Student: The target is a DUF3558 domain-containing protein from Micrococcales, possibly just one domain of it. Its sequence is: MLAPTAMGCSAETQGNIAKIFSIAHPRPPQAKWADNIYTCTYHVPTGILRISVKQSSTDAAALSYFSSAQQHAAGARPVTGLANLGLPAYETADGQASFVKDNMTLLVDATHLAAPAAGAPSKSSIAFEIATAVLACWNS

The starting design is a 71-residue minibinder: PEKEVAKVVKELKNPENVDEEIVIRFLDKYGVKMPRILLEYLEEQDLSKKEQKEIFELFLKIKKAWIHANN

Co-folded model of the target and the binder:
């Protein structure tokens, strides 16, 4: 059993991360539950990647948590494509991607990864890809 | 790129008879950029939010199989 809060640590999410970073022998992430936030920490070749899910008491509370985070995130831009799927979302150029599903707010934090080489995917693209990978896990 | 995505979306609109190889070729070419490219294309089309969701969810299902096949 994997609760929706733990999907950032799922085998499916681990597989996506292994492919994104070309990891032949991936290790499981470190998981931590605190303050109603489930955090999955991955040590990838270019740094530390964190995927967290805040579980709120209601859908409305999750939206409030999301809205506050968006307002305080420097350079946050809405992601209209995810909003069109019913998933209010923002991203930042430095590598955050976040969306709300039900009473949960997902954050993918790629901001602590090394700057990408020219031609390599940006930290924001990586964070977005991982957010959609978690979504895929939730929808299956 | 627009013609390729259009072909992918045409396949995904037909879930009972999708040619997954077309979607996989697009995944192979665009990799990490593929989900954003697809979502941005869908946003520009005259599609309902329900249709956009259905297309994107089918894409995610095929991508899941692609990840499995390549790990």
């Amino acid at each position: 059993m994997l609760a929706p809060t733990a999907m950032g640590c799922s085998a499916e999410t681990q597989g996506n991360i292994a492919k994104i970073f070309s990891i032949a022998h991936p290790r499981p992430p470190q998981a931590k539950w605190a303050d109603n936030i489930y955090t999955c920490t991955y040590h990838v070749p270019t740094g530390i990647l964190r995927i967290s899910v805040k579980q709120s008491s209601t859908d409305a509370a999750a939206l409030s948590y999301f809205s506050s985070a968006q307002q305080h995130a420097a350079g946050a831009r809405p992601v209209t494509g995810l909003a069109n799927l019913g998933l209010p979302a923002y991203e930042t150029a430095d590598g955050q991607a976040s969306f709300v599903k039900d009473n949960m707010t997902l954050l993918v934090d790629a901001t602590h990864l090394a700057a990408p080489a020219a031609g390599a995917p940006s930290k924001s693209s990586i964070a977005f890809e991982i957010a959609t990978a978690v979504l895929a896990c939730w929808n299956s | 790129p627009e013609k390729e995505v259009a072909k992918v979306v045409k396949e995904l609109k037909n879930p009972e008879n999708v040619d997954e190889e077309i979607v996989i070729r697009f995944l192979d070419k665009y990799g990490v950029k593929m989900p954003r490219i697809l979502l941005e294309y869908l946003e520009e089309q005259d599609l309902s939010k329900k249709e956009q969701k259905e297309i994107f969810e089918l894409f995610l299902k095929i991508k899941k199989a692609w990840i499995h096949a390549n790990n």

Where does it sit on the target?

Tutor: The structures and binding effects here are all computed predictions, not measurements. The site is mostly helical. The binder's third and fourth helices bring L39, F56 and L60 against a largely nonpolar patch of the target that includes L82, L85, F128, L135 and A136. Binder R36 and K63 form salt bridges with target E91 and E129, respectively.

Student: What happens with the binder change E57N?

Tutor: Predicted binding is essentially unchanged, so the starting design stays as the parent, the design each candidate is built on and compared with. In the fourth helix, the glutamate only grazes target N139, whereas asparagine hydrogen-bonds to it. Such a bond may gain little if it merely replaces bonds to water.

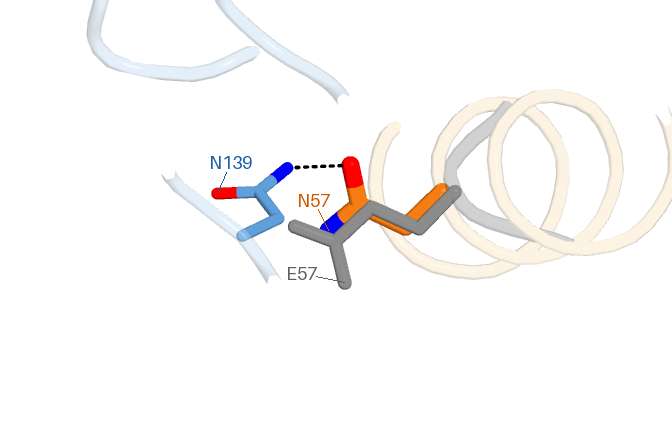
E57N beside target N139, with the old side chain gray, the new one orange and the target residue blue. Dashes in these pictures mark polar contacts in a single prediction; the text follows the consensus of the predictions, so the two can differ.

Student: What about R36L/N71Q?

Tutor: That candidate is predicted to diminish binding. Leucine in the third helix still rests against target F128 but cannot make arginine's salt bridge to E91. The binder's terminal residue makes only glancing contact either way, and its Q52 loses a hydrogen bond to target N84. The missing bridge is a plausible cause, though the changes are not separated.

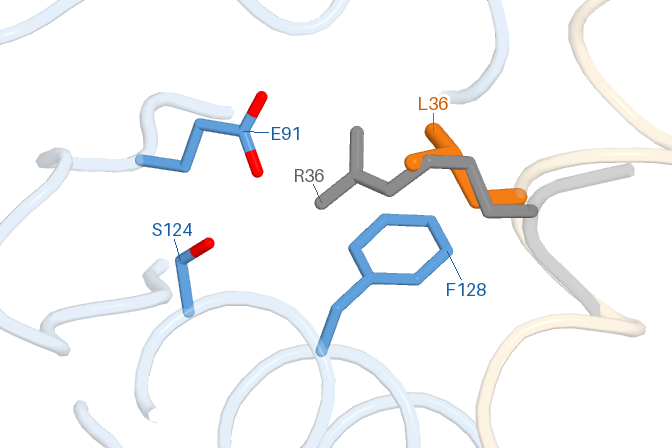
R36L with target E91, S124 and F128.

Student: And N70S?

Tutor: It leaves predicted binding about level, and the parent stays. Near the end of the fourth helix, serine turns a faint contact with target K19 into closer packing and a hydrogen bond, with no evident benefit.

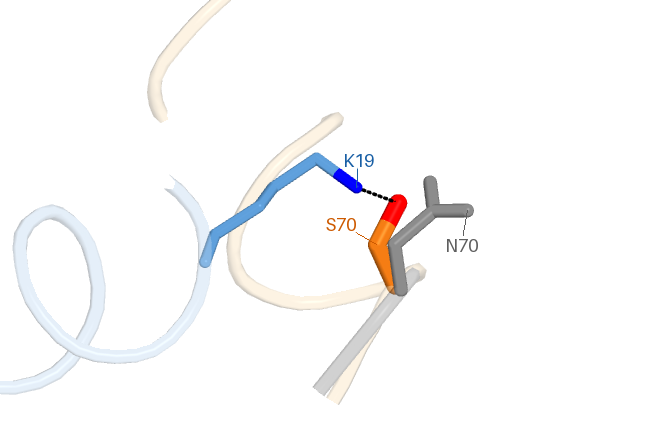
N70S beside target K19.

Student: How does E40D/H68K fare?

Tutor: The pair is predicted to boost binding, and this candidate becomes the parent. Neither position 40 in the third helix nor 68 in the fourth touches the target consistently, before or after, and binder Q52 and I67 actually lose contacts. The contacts do not explain the gain.

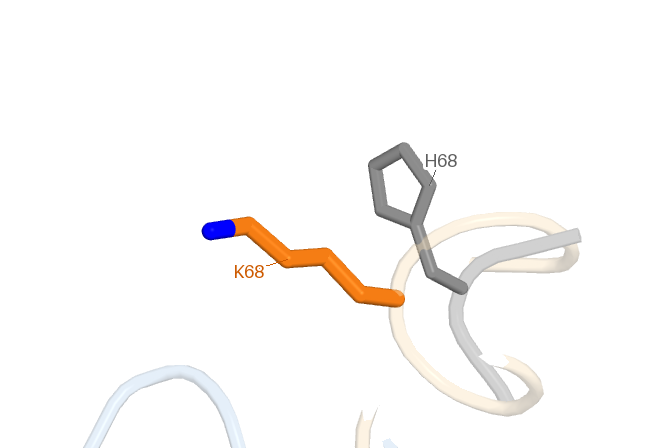
H68K, with no target residue near enough to be drawn.

Student: What does K53L/F56L do to that parent?

Tutor: It is predicted to diminish binding sharply. Both changes lie in the fourth helix. Leucine at 53 meets target L85 more fully than lysine does, while leucine at 56 keeps L85 but loses the phenylalanine's reach to target T132. The smaller side chain may fill the patch poorly, although removing the lysine could also matter.

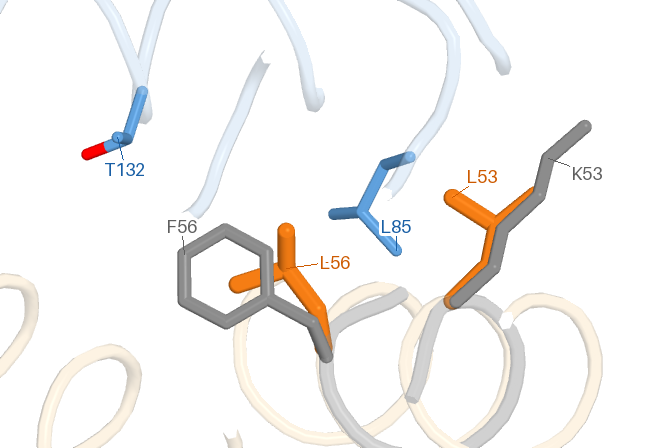
F56L and K53L with target L85 and T132.

Student: What about V32F alone?

Tutor: The prediction is diminished binding. This loop valine nestles against target I20, P121, S125 and E129. Phenylalanine keeps I20 and E129 but trades the others for target K19, and binder P35 loses target F128. The ring seems a poorer match for the space, despite being hydrophobic too.

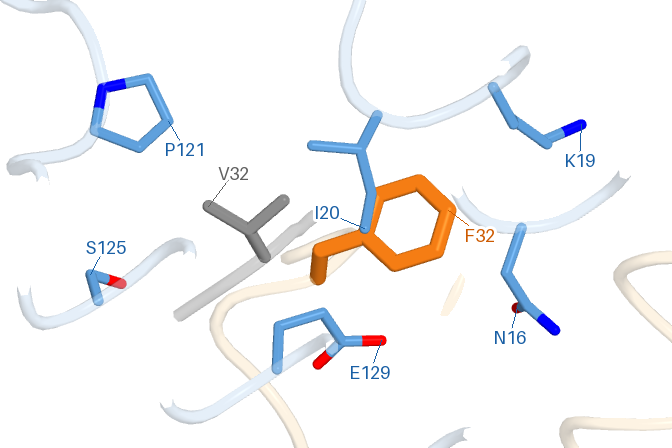
V32F among target N16, K19, I20, P121, S125 and E129.

Student: And K53D/I67F?

Tutor: Binding is predicted to diminish greatly. In the fourth helix, I67 lies against target N16, and phenylalanine extends that to G15 and K19. Binder position 53 only brushes target L85 with either charge, while binder L60 loses target T132. The ring may shift the helix, or the charge reversal may be costly; broader contact alone is no guarantee.

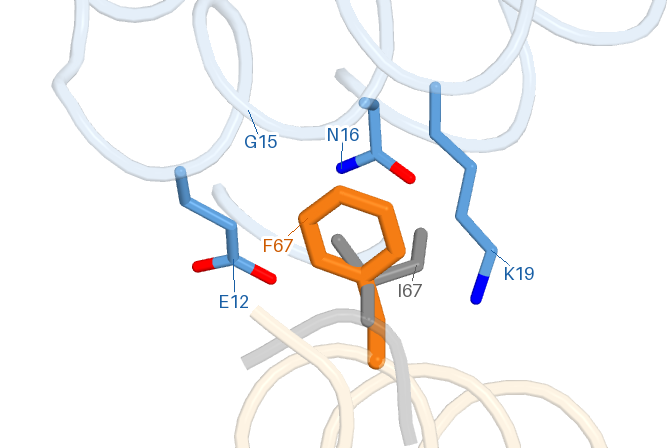
I67F with target E12, G15, N16 and K19.

Student: What comes of V32P?

Tutor: This change is predicted to diminish binding. Proline retains valine's contacts with target I20, P121 and E129 but loses S125, as phenylalanine does. Valine's shape may suit this spot better than either ring, and proline also constrains the loop's backbone.

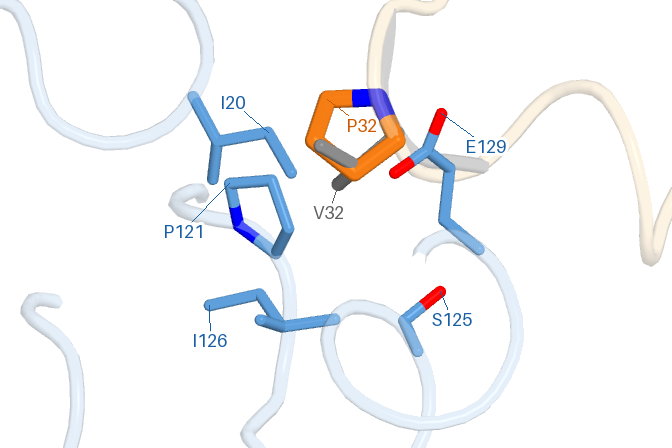
V32P among target I20, P121, S125, I126 and E129.

Student: How about F56Y/I67L?

Tutor: Together they are predicted to diminish binding. Tyrosine holds on to target L85 but loses T132, which binder L60 also leaves. Leucine at 67 keeps target N16 and adds K19. A hydroxyl may be awkward in the nonpolar patch, but either change could be responsible.

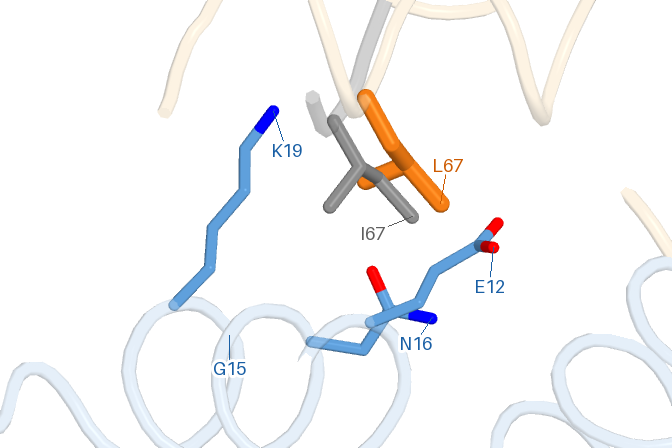
I67L with target E12, G15, N16 and K19.

Student: What is the result for L39F/K64R?

Tutor: Predicted binding diminishes. Arginine in the fourth helix keeps lysine's hydrogen bond to target S140, forms a salt bridge with E12 and reaches C137. In the third helix, however, phenylalanine at 39 gives up target L85 for V79. Poorer central packing may outweigh the added polar contact.

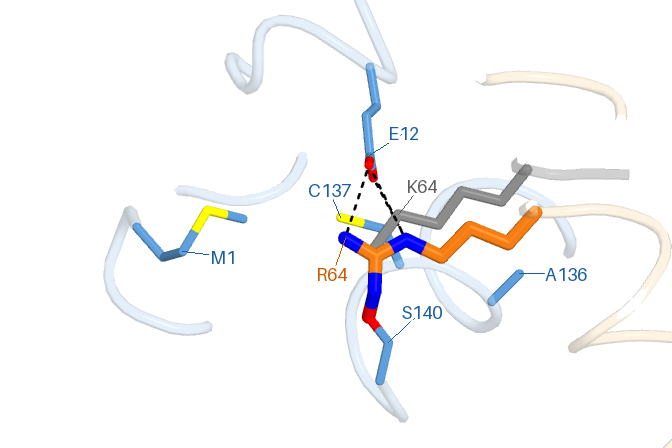
K64R with target M1, E12, A136, C137 and S140.

Student: And M34A?

Tutor: It is predicted to boost binding, so it joins E40D/H68K in the parent. Neither side chain at this third-helix position has lasting contact with the target. Elsewhere, binder I67 gains target K19, and binder N71 hydrogen-bonds to the backbone of target G15. The effect looks indirect, perhaps through how the binder's helices settle together.

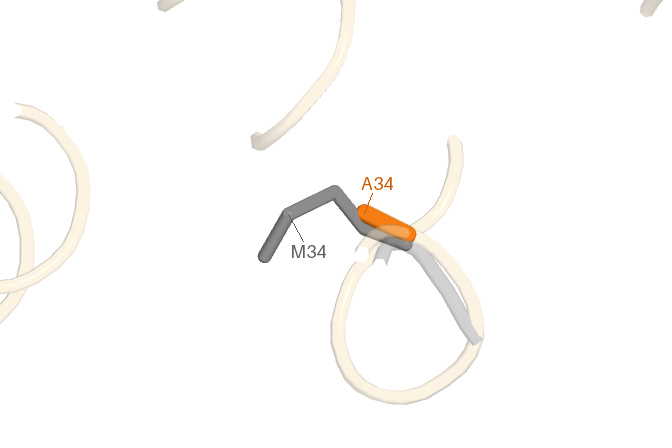
M34A, with no target residue close enough to be shown.

Student: What does K63M do?

Tutor: A boost in binding is predicted, and the change is carried forward. The fourth-helix lysine has a hydrogen bond to target N16 and a salt bridge to E129; methionine gives up both and lies against target A136. Binder K33 now pairs with target E129, although binder V32 loses some packing. Plausibly, a nonpolar side chain is cheaper to bury here while another lysine satisfies the target's charge.

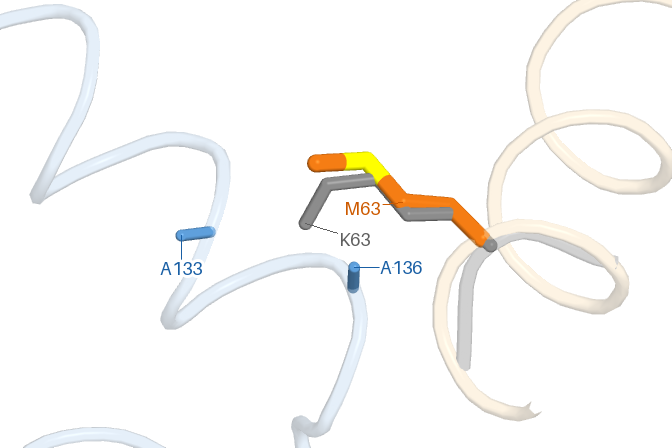
K63M with target A133 and A136, the old binder overlaid on the new pose.

Student: How does L39M/L60Y compare with that parent?

Tutor: It is predicted to diminish binding substantially. Methionine at 39 loses target L82 and L85 while picking up V79. Tyrosine at 60 keeps target L135 and A136 and spreads onto L85 and T132, and binder E43 loses its hydrogen bond to target T80. Both replacements of binder L39 thus abandon target L85, suggesting that leucine fits better, though the bulky tyrosine may share the blame.

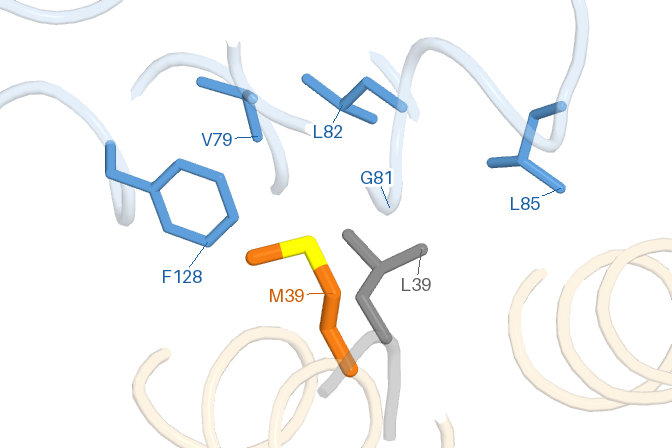
L39M among target V79, G81, L82, L85 and F128.

Student: What about R36M/K49M?

Tutor: Binding is predicted to diminish steeply. Methionine at 49, in the fourth helix, touches target N84 as lysine does. Methionine at 36 keeps target F128 but loses the E91 salt bridge, and the bridge from binder K33 to target E129 goes too. This echoes R36L and points to the arginine's charge, although neither candidate isolates it.

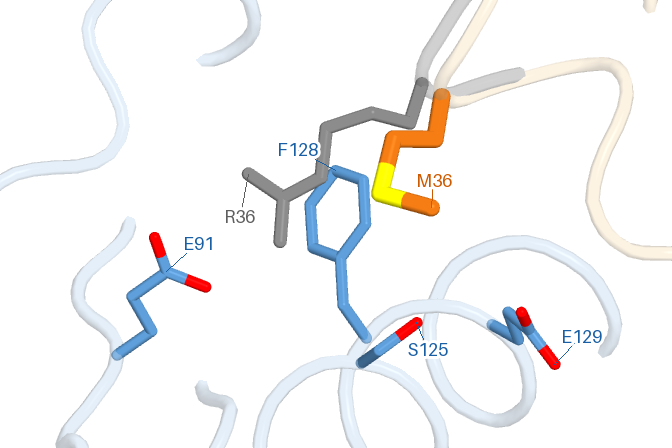
R36M with target E91, S125, F128 and E129.

Student: And P35Y/M63S?

Tutor: That pair is predicted to diminish binding. Tyrosine in the third helix keeps proline's contact with target T132 and adds A136, but the short serine scarcely reaches A136, where methionine rests. Lost nonpolar packing at 63 could explain it, as could replacing a proline that shapes the backbone.

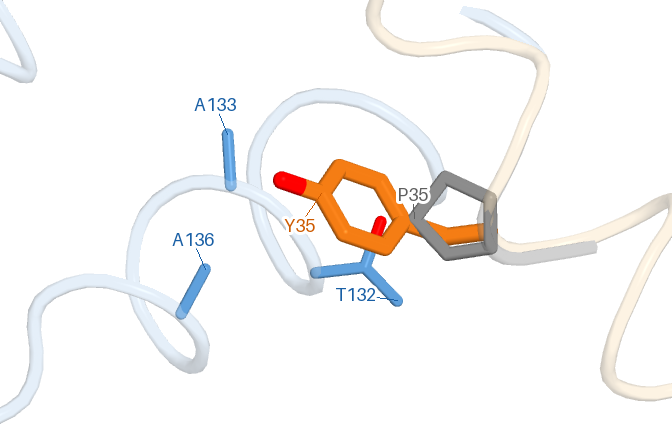
P35Y with target T132, A133 and A136.

Student: What happens with Q52R/F56N?

Tutor: The candidate is predicted to diminish binding. Arginine in the fourth helix sits more firmly against target N84 than glutamine does. Asparagine at 56 still touches target L85 and hydrogen-bonds to the backbone of G81, but binder L39 loses target L82 and binder K33 loses its salt bridge. A small polar group may be a poor substitute for the phenyl ring, though Q52R could contribute.

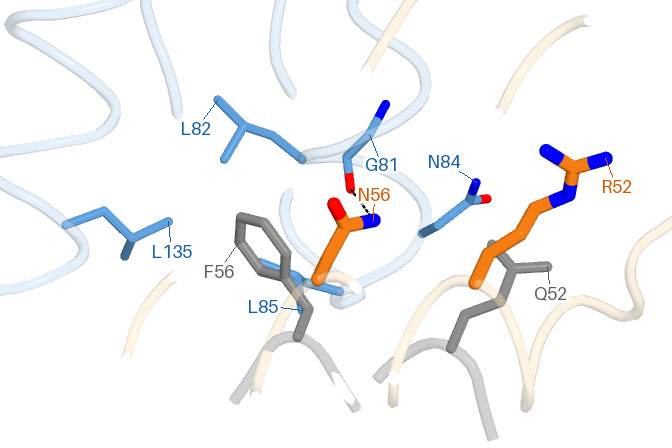
F56N and Q52R with target G81, L82, N84, L85 and L135.

Student: Which design comes out best overall?

Tutor: The one carrying M34A/E40D/K63M/H68K, a combination predicted to boost binding greatly over the start. Its sequence is: PEKEVAKVVKELKNPENVDEEIVIRFLDKYGVKAPRILLDYLEEQDLSKKEQKEIFELFLKIMKAWIKANN

Its interface is modelled with confidence. In this complex, binder K68 forms a salt bridge with target E12, a contact absent when that change first appears.

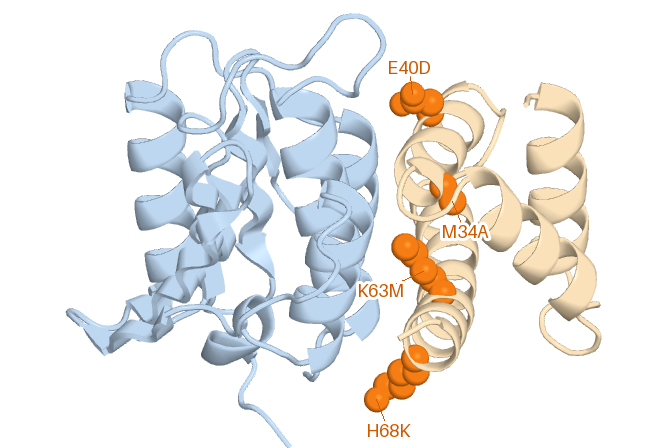
The whole final complex, with the target pale blue, the binder pale orange and the side chains that differ from the start as orange spheres.

Student: So what does this target want from a binder?

Tutor: The predictions favor a closely fitted nonpolar center: binder L39 against target G81, L82, L85 and F128, binder F56 against target L85, and binder L60 and M63 around target A136. In the binder's loop, they prefer valine at 32, beside target I20, to phenylalanine or proline. Around the center, they favor positive side chains facing the target's glutamates, with binder R36, K33 and K68 meeting E91, E129 and E12, respectively. Away from direct contact, alanine is preferred to methionine at binder position 34.

They argue against removing the charge at binder position 36, swapping the leucines at 39 and 60 for longer or aromatic side chains, and making 56 smaller or more polar. Those warnings come from paired changes, so they are less certain than the single-change results at 32, 34 and 63. Throughout, the predictions favor preserving the central fit over adding a hydrogen bond or extra bulk at its edge.